Target, 3-hydroxyacyl-ACP dehydratase from Vibrio taketomensis: MIRQLPLVTQVTRDEQICTLSMLIQPTLKYFRGHFDEFPILPGVVQLDWALHYAQDVFEQSFELCGMEVVKYQCPISPNTELLLELVWYRELNKLSFRYFDSQVSYSQGKVKLK

Starting minibinder, 73 residues: GEKEELLEFMREIAETIENPNFVRQLKKLIKAAKKPSMSLDKLIEAFEALLRYLDPEDRRYARRRLNQLPFIQ

The site comprised a target loop carrying G33, F35, D36, E37 and F38, together with target residues Y72 to P75. The binder met it with its second and third helices and the loop between them. All structures and binding outcomes described here were predicted by computation, and none was measured. Each trial modified the template, the best design up to that point, and was compared with it.

Trial 1 made the changes N21Q/E45G. In the binder's second helix, N21 had hydrogen-bonded to the target's Q73 backbone and touched C74; in the third, E45 had rested on target F35. The variant ranked worse. Q21 lost the hydrogen bond and G45 scarcely reached F35, losses that a new salt bridge from binder K42 to target D36 apparently did not offset.

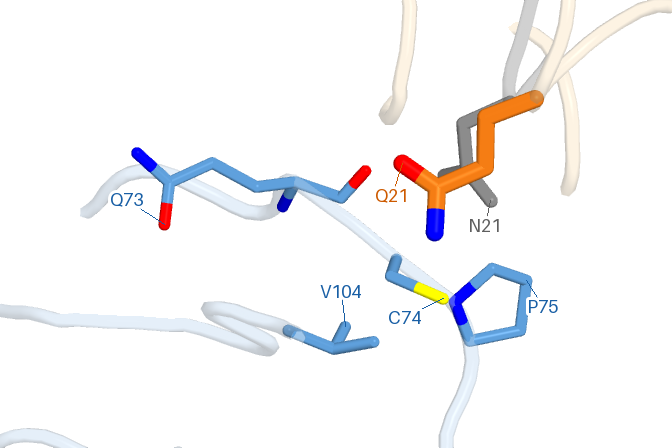
N21Q near target Q73, C74 and P75, with the old side chain gray, the new one orange and target residues blue. Only one of the repeated predictions is pictured each time, with dashes for its possible hydrogen bonds; the discussion ignores those that don't recur across predictions.

Trial 2 tested K28L/L43A. K28, in the second helix, had lain against target F38, while L43, in the third, had no steady target contact. Predicted binding improved, and this became the template. L28 kept the contact and A43 made none. Leucine may suit the aromatic ring, but its effect was not isolated.

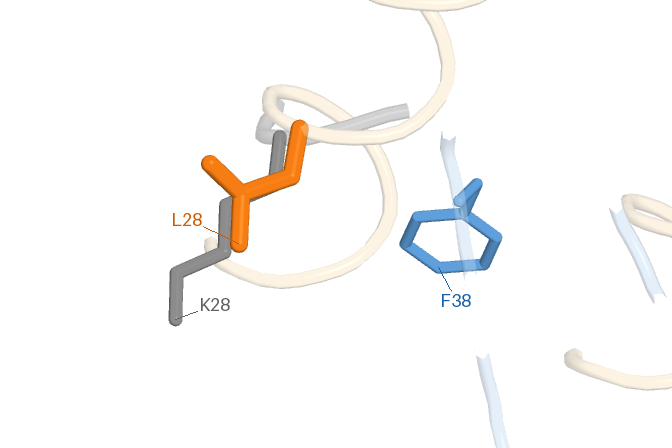
K28L beside target F38.

Trial 3 altered the third helix with K42N/E45K/A46G. K42 had hydrogen-bonded to the target's G33 backbone, and E45 and A46 had touched target F35. Predicted affinity was much lower. N42 bonded to target D36 instead and K45 stayed on F35, but G46 only grazed F35 and F38. Glycine probably cost both packing and helix stability.

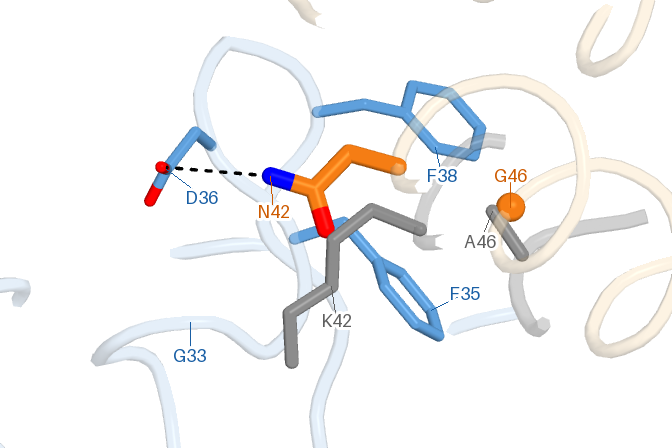
K42N and A46G with target G33, F35, D36 and F38.

Trial 4 introduced K35R/E45V. Binder K35, in the loop, had formed a salt bridge with target E37, and E45 had contacted target F35. This was a far poorer predicted binder. Both interactions survived and binder K42 gained a salt bridge to target D36, so the contacts did not explain the drop. Valine's low helix propensity may have contributed.

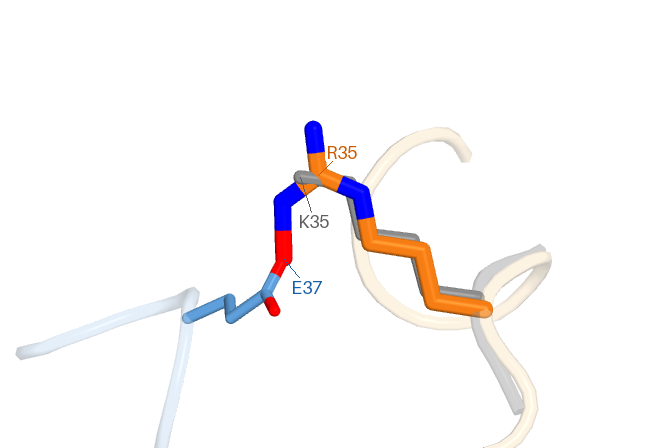
K35R beside target E37.

Trial 5 combined K35R/A46Q, replacing the lysine paired with target E37 and the alanine against target F35. The variant ranked far worse and could not be placed confidently on the target. Because K35R had been compatible with a defined pose in trial 4, crowding by glutamine at binder position 46 was the likelier cause of that loss.

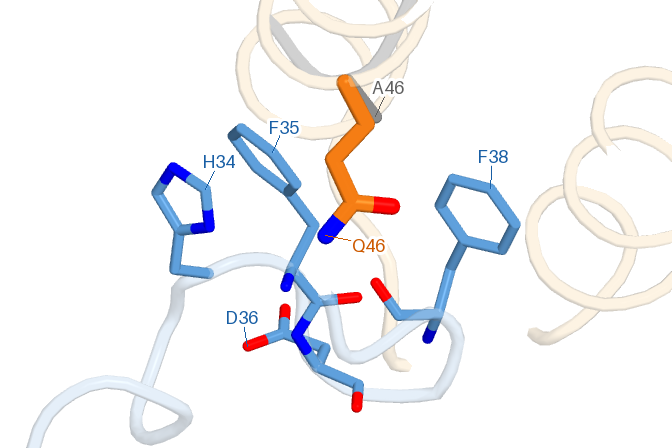
A46Q laid onto the earlier design's pose, with target H34, F35, D36 and F38.

In trial 6, Q25L/K42R replaced a second-helix glutamine touching target P75 and the lysine bonded to the target's G33 backbone. Predicted binding was sharply reduced. No reliable binding mode emerged, leaving it unclear which change was responsible.

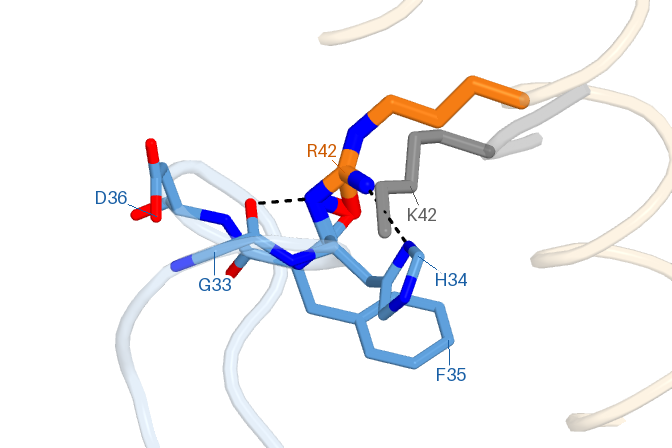
K42R with target G33, H34, F35 and D36.

Trial 7 applied A32L/E45P. A32, in the second helix, had sat against target E37, and E45 against target F35. Predicted affinity fell steeply. L32 reached both E37 and F38, and P45 still touched F35. However, binder K35 stopped packing against E37, and K42 exchanged its G33 bond for a salt bridge to target D36. Proline may have distorted the helix, or leucine may have crowded the target loop.

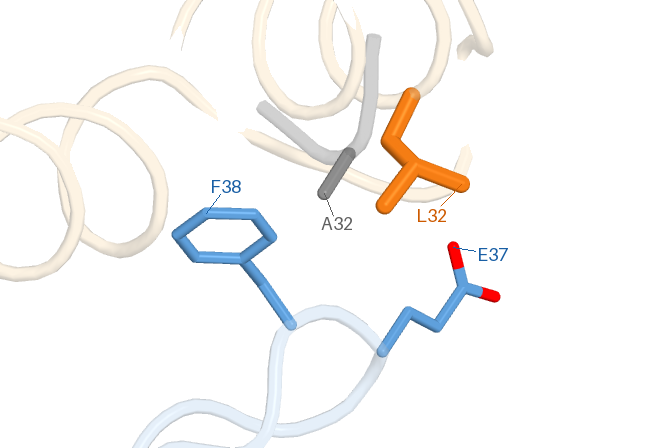
A32L with target E37 and F38.

Trial 8, L29K/L50H, changed two leucines, one from each contacting helix, that had packed against target F38. The result was a much poorer predicted binder, with no dependable pose. Polar side chains probably spoiled the hydrophobic surface receiving that ring.

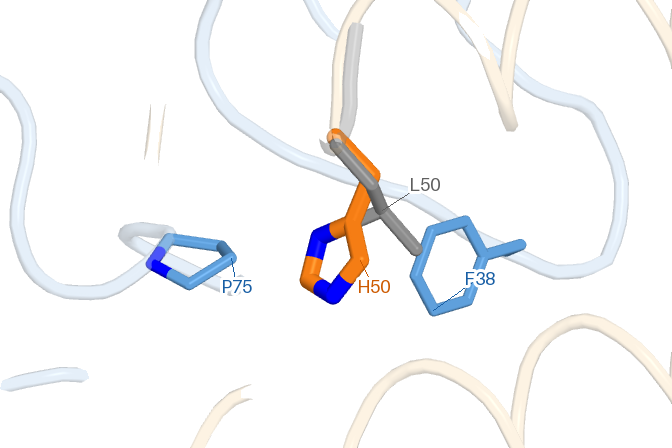
L50H laid onto the earlier design's pose, with target F38 and P75.

Trial 9 tested K42E/R52M in the third helix, where K42 had bonded to the target's G33 backbone and R52 had leaned on target Y72. It ranked better and replaced the template. E42 packed against target F35 and hydrogen-bonded to the D36 backbone, while M52 barely met Y72. The new contacts may have outweighed the repulsion between E42 and the nearby D36 side chain.

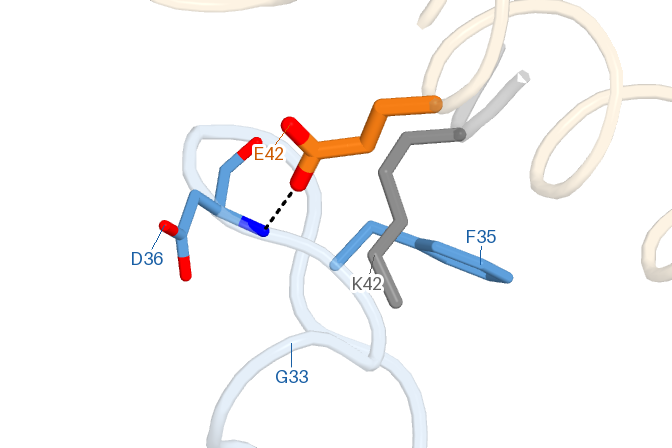
K42E with target G33, F35 and D36.

Trial 10 made the changes L28K/S37T/E45R. L28 had touched target F38, the binder's loop residue S37 had hydrogen-bonded to target E37, and E45 had touched target F35. Predicted affinity was higher, and all three changes were carried forward. Each contact persisted, so leucine was evidently dispensable at position 28. The added positive charge may have complemented the acidic target loop.

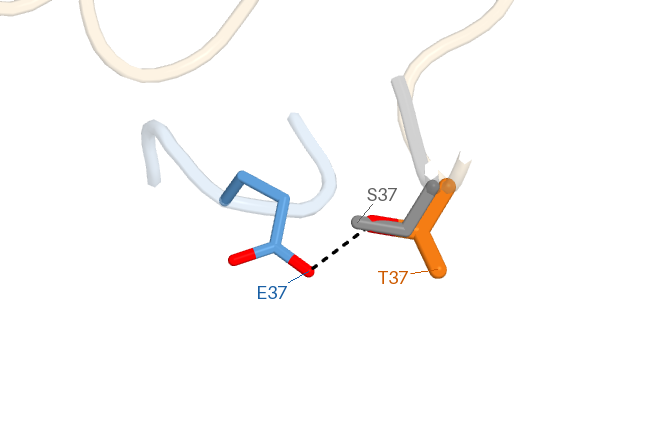
S37T beside target E37.

Trial 11 introduced L29F/Y53D. L29 had contacted target F38, and Y53, in the third helix, had spanned target Y72, Q73, C74 and P75. Predicted binding was greatly reduced, and the pose became uncertain. A short, charged aspartate presumably could not cover the tyrosine's broad footprint, though phenylalanine may also have overfilled position 29.

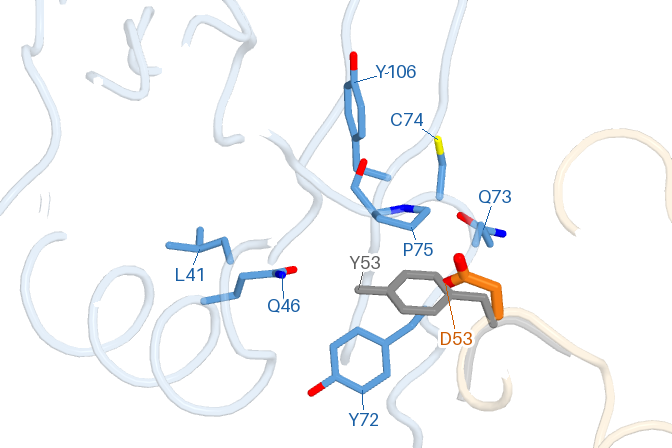
Y53D laid onto the earlier design's pose, with target residues including Y72, Q73, C74 and P75.

Trial 12 comprised N21Y/L29E/Y53L. N21 by then only brushed target Q73, while L29 lay on target F38 and Y53 along target Y72 to P75. The variant ranked far worse and lacked a credible placement. A charge beside F38 and the loss of the aromatic ring at position 53 were both plausible causes.

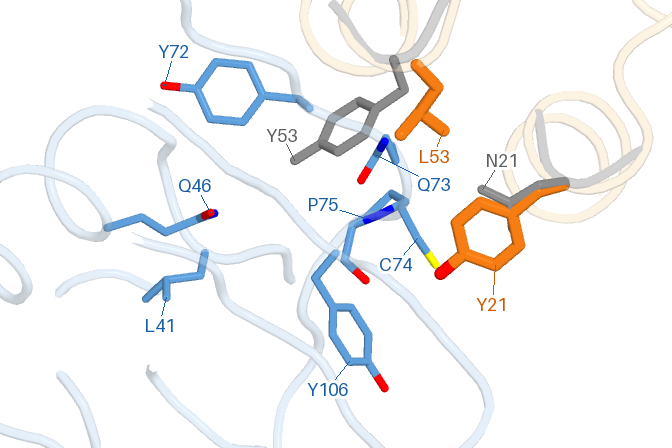
Y53L and N21Y laid onto the earlier design's pose, with target residues including Y72, Q73, C74 and P75.

In trial 13, A32K/M52W enlarged the alanine against target E37 and the methionine grazing target Y72. Predicted affinity was lower. Neither new side chain made more than marginal contact. Binder M38 and E42 gained contacts with E37, but K35 lost its salt bridge and K28 left target F38, suggesting that the long lysine at position 32 had shifted the fit.

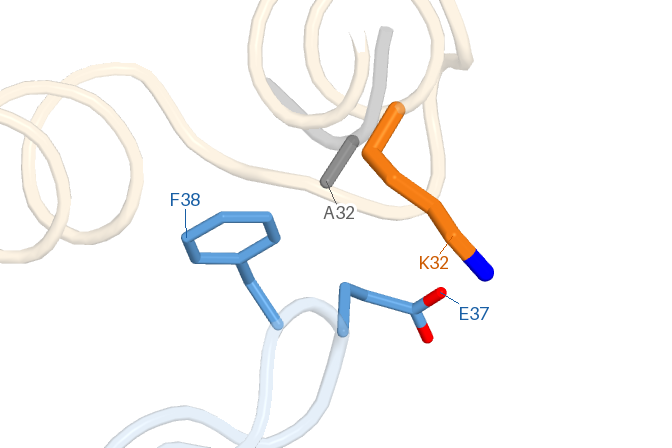
A32K with target E37 and F38.

Trial 14 tested K27R/K31E/M52E. The two second-helix lysines had no steady target contact, and M52 lay at the edge of target Y72. Predicted binding was essentially unchanged, and the template was kept. R27 and E31 stayed clear of the target and E52 remained marginal, consistent with peripheral positions.

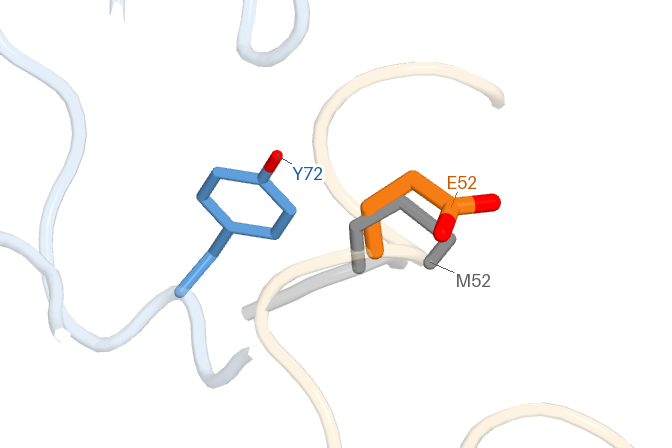
M52E beside target Y72.

Trial 15 applied L7I/K27R/E57D in the first, second and fourth helices, at positions without lasting target contact. It ranked about the same and was not adopted. These conservative changes added no contacts, and binder E42 lost its packing on target F35 with little apparent consequence.

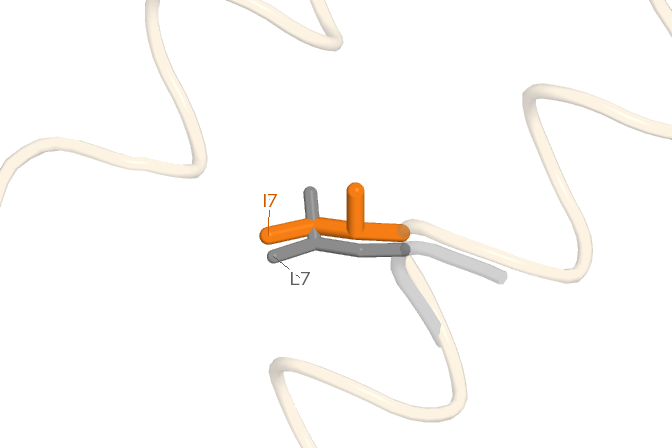
L7I, with no target residue close enough to be drawn.

Trial 16 combined P20K/Q25S/M52E. P20, in the second helix, had made no steady target contact, Q25 had touched target P75, and M52 had skimmed target Y72. This was a better predicted binder and became the template. S25 still met P75, and binder A46 now also reached target F38. Since M52E had been part of a neutral trial, the smaller residue at 25 or the removal of proline may have allowed a closer fit.

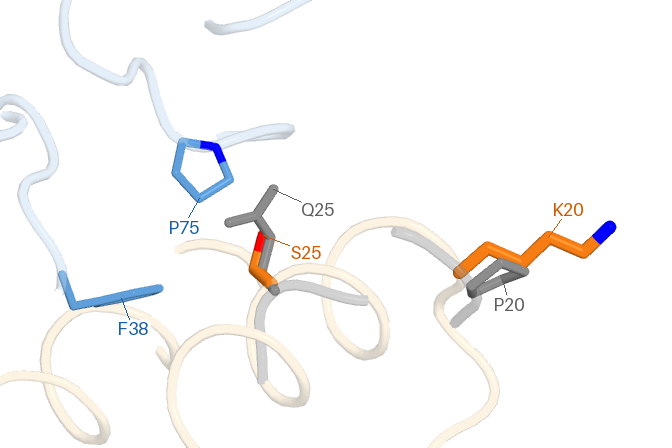
Q25S and P20K with target F38 and P75.

Trial 17 reversed two charges with R45E/E52K. R45 had packed against target F35 and, in this template, hydrogen-bonded to the target's G33 backbone; E52 had hardly touched target Y72. Predicted binding was reduced. K52 packed against Y72 and E45 kept the F35 contact, but the G33 bond disappeared. Glutamate cannot donate that bond and adds negative charge near an acidic loop, which probably explained the decline.

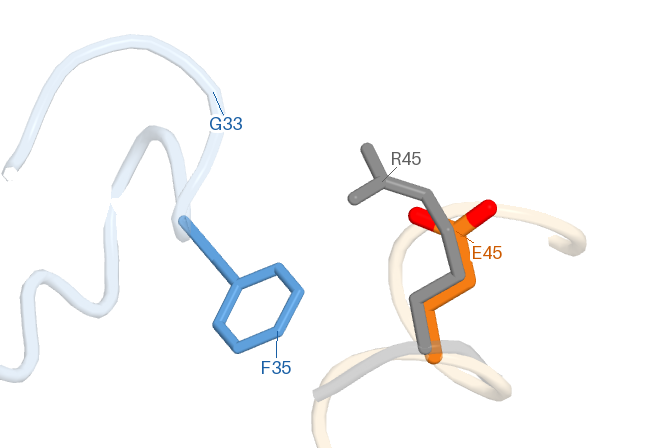
R45E with target G33 and F35.

Trial 18, S25K/A32S, changed the small residues facing target P75 and E37. The variant ranked worse. Both contacts remained, and S32 added a hydrogen bond to the E37 backbone. However, binder K28 and A46 lost contact with target F38, and E42 with target F35, suggesting a looser fit around the two rings.

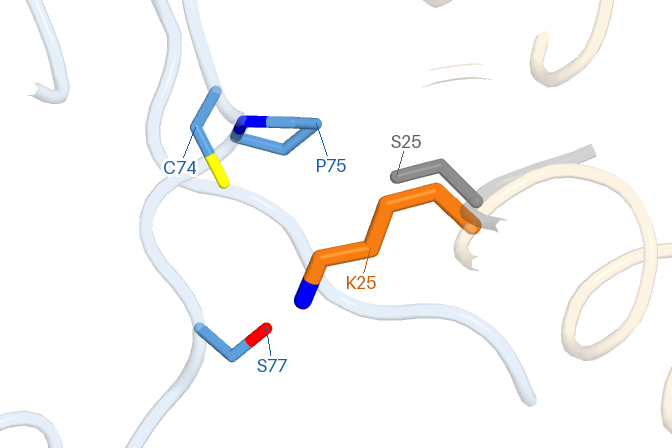
S25K with target C74, P75 and S77.

Trial 19 made the changes L29V/R45K/Y53A. L29 had contacted target F38, R45 target G33 and F35, and Y53 target Y72 to P75. Predicted affinity was far lower, and no pose could be assigned with confidence. Shrinking positions 29 and 53 probably removed too much packing, although the two were never varied apart from other changes.

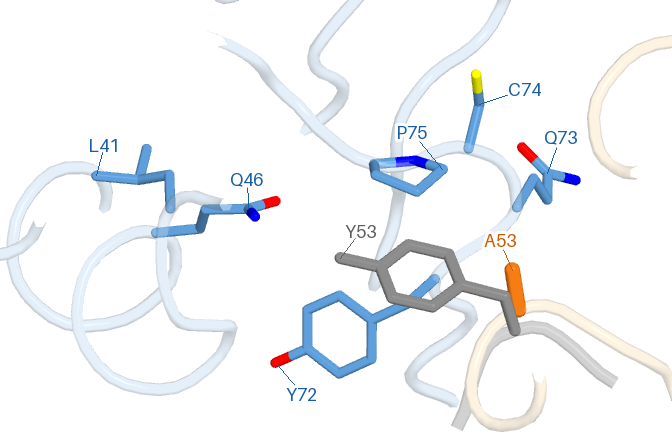
Y53A laid onto the earlier design's pose, with target residues including Y72, Q73, C74 and P75.

The best design came from trial 16 and carried P20K/Q25S/S37T/K42E/L43A/E45R/R52E relative to the start. It ranked far better than the starting design and had a confidently predicted interface.

Final sequence: GEKEELLEFMREIAETIENKNFVRSLKKLIKAAKKPTMSLDEAIRAFEALLEYLDPEDRRYARRRLNQLPFIQ

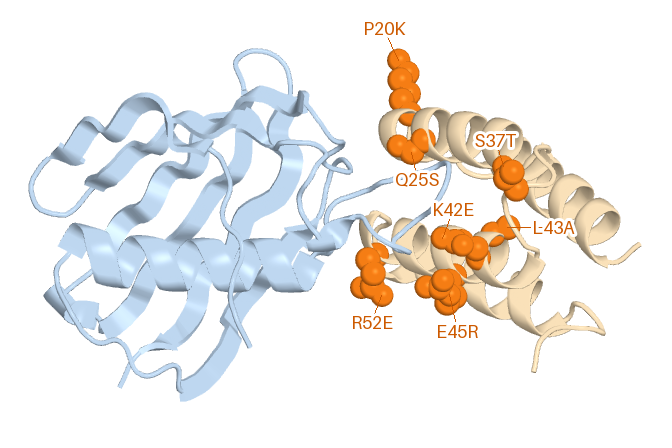
The final complex, with the target pale blue, the binder pale orange and side chains that differ from the start as orange spheres.

The predictions favor a binder that cradles the target's F35 and F38 rings, with leucines at binder positions 29 and 50 against F38 and alanines at 46 and 49 against F35. They also favor tyrosine at 53 to cover target Y72 to P75, and small residues at 25 and 32. Around this core, the preferred binder residues were K35 and T37 to engage target E37, E42 to bond to the D36 backbone, and R45 to lie on F35 and bond to the G33 backbone. Position 28 accepted lysine or leucine, and 27, 31 and 52 appeared tolerant.

Changes were always made in groups, so these preferences remain inferences. The predictions argue against polar or charged residues at 29, 50 and 53, bulk at 32 and 46, arginine at 35, and glycine or proline at 45 or 46. An added hydrogen bond or salt bridge did not by itself ensure better predicted binding.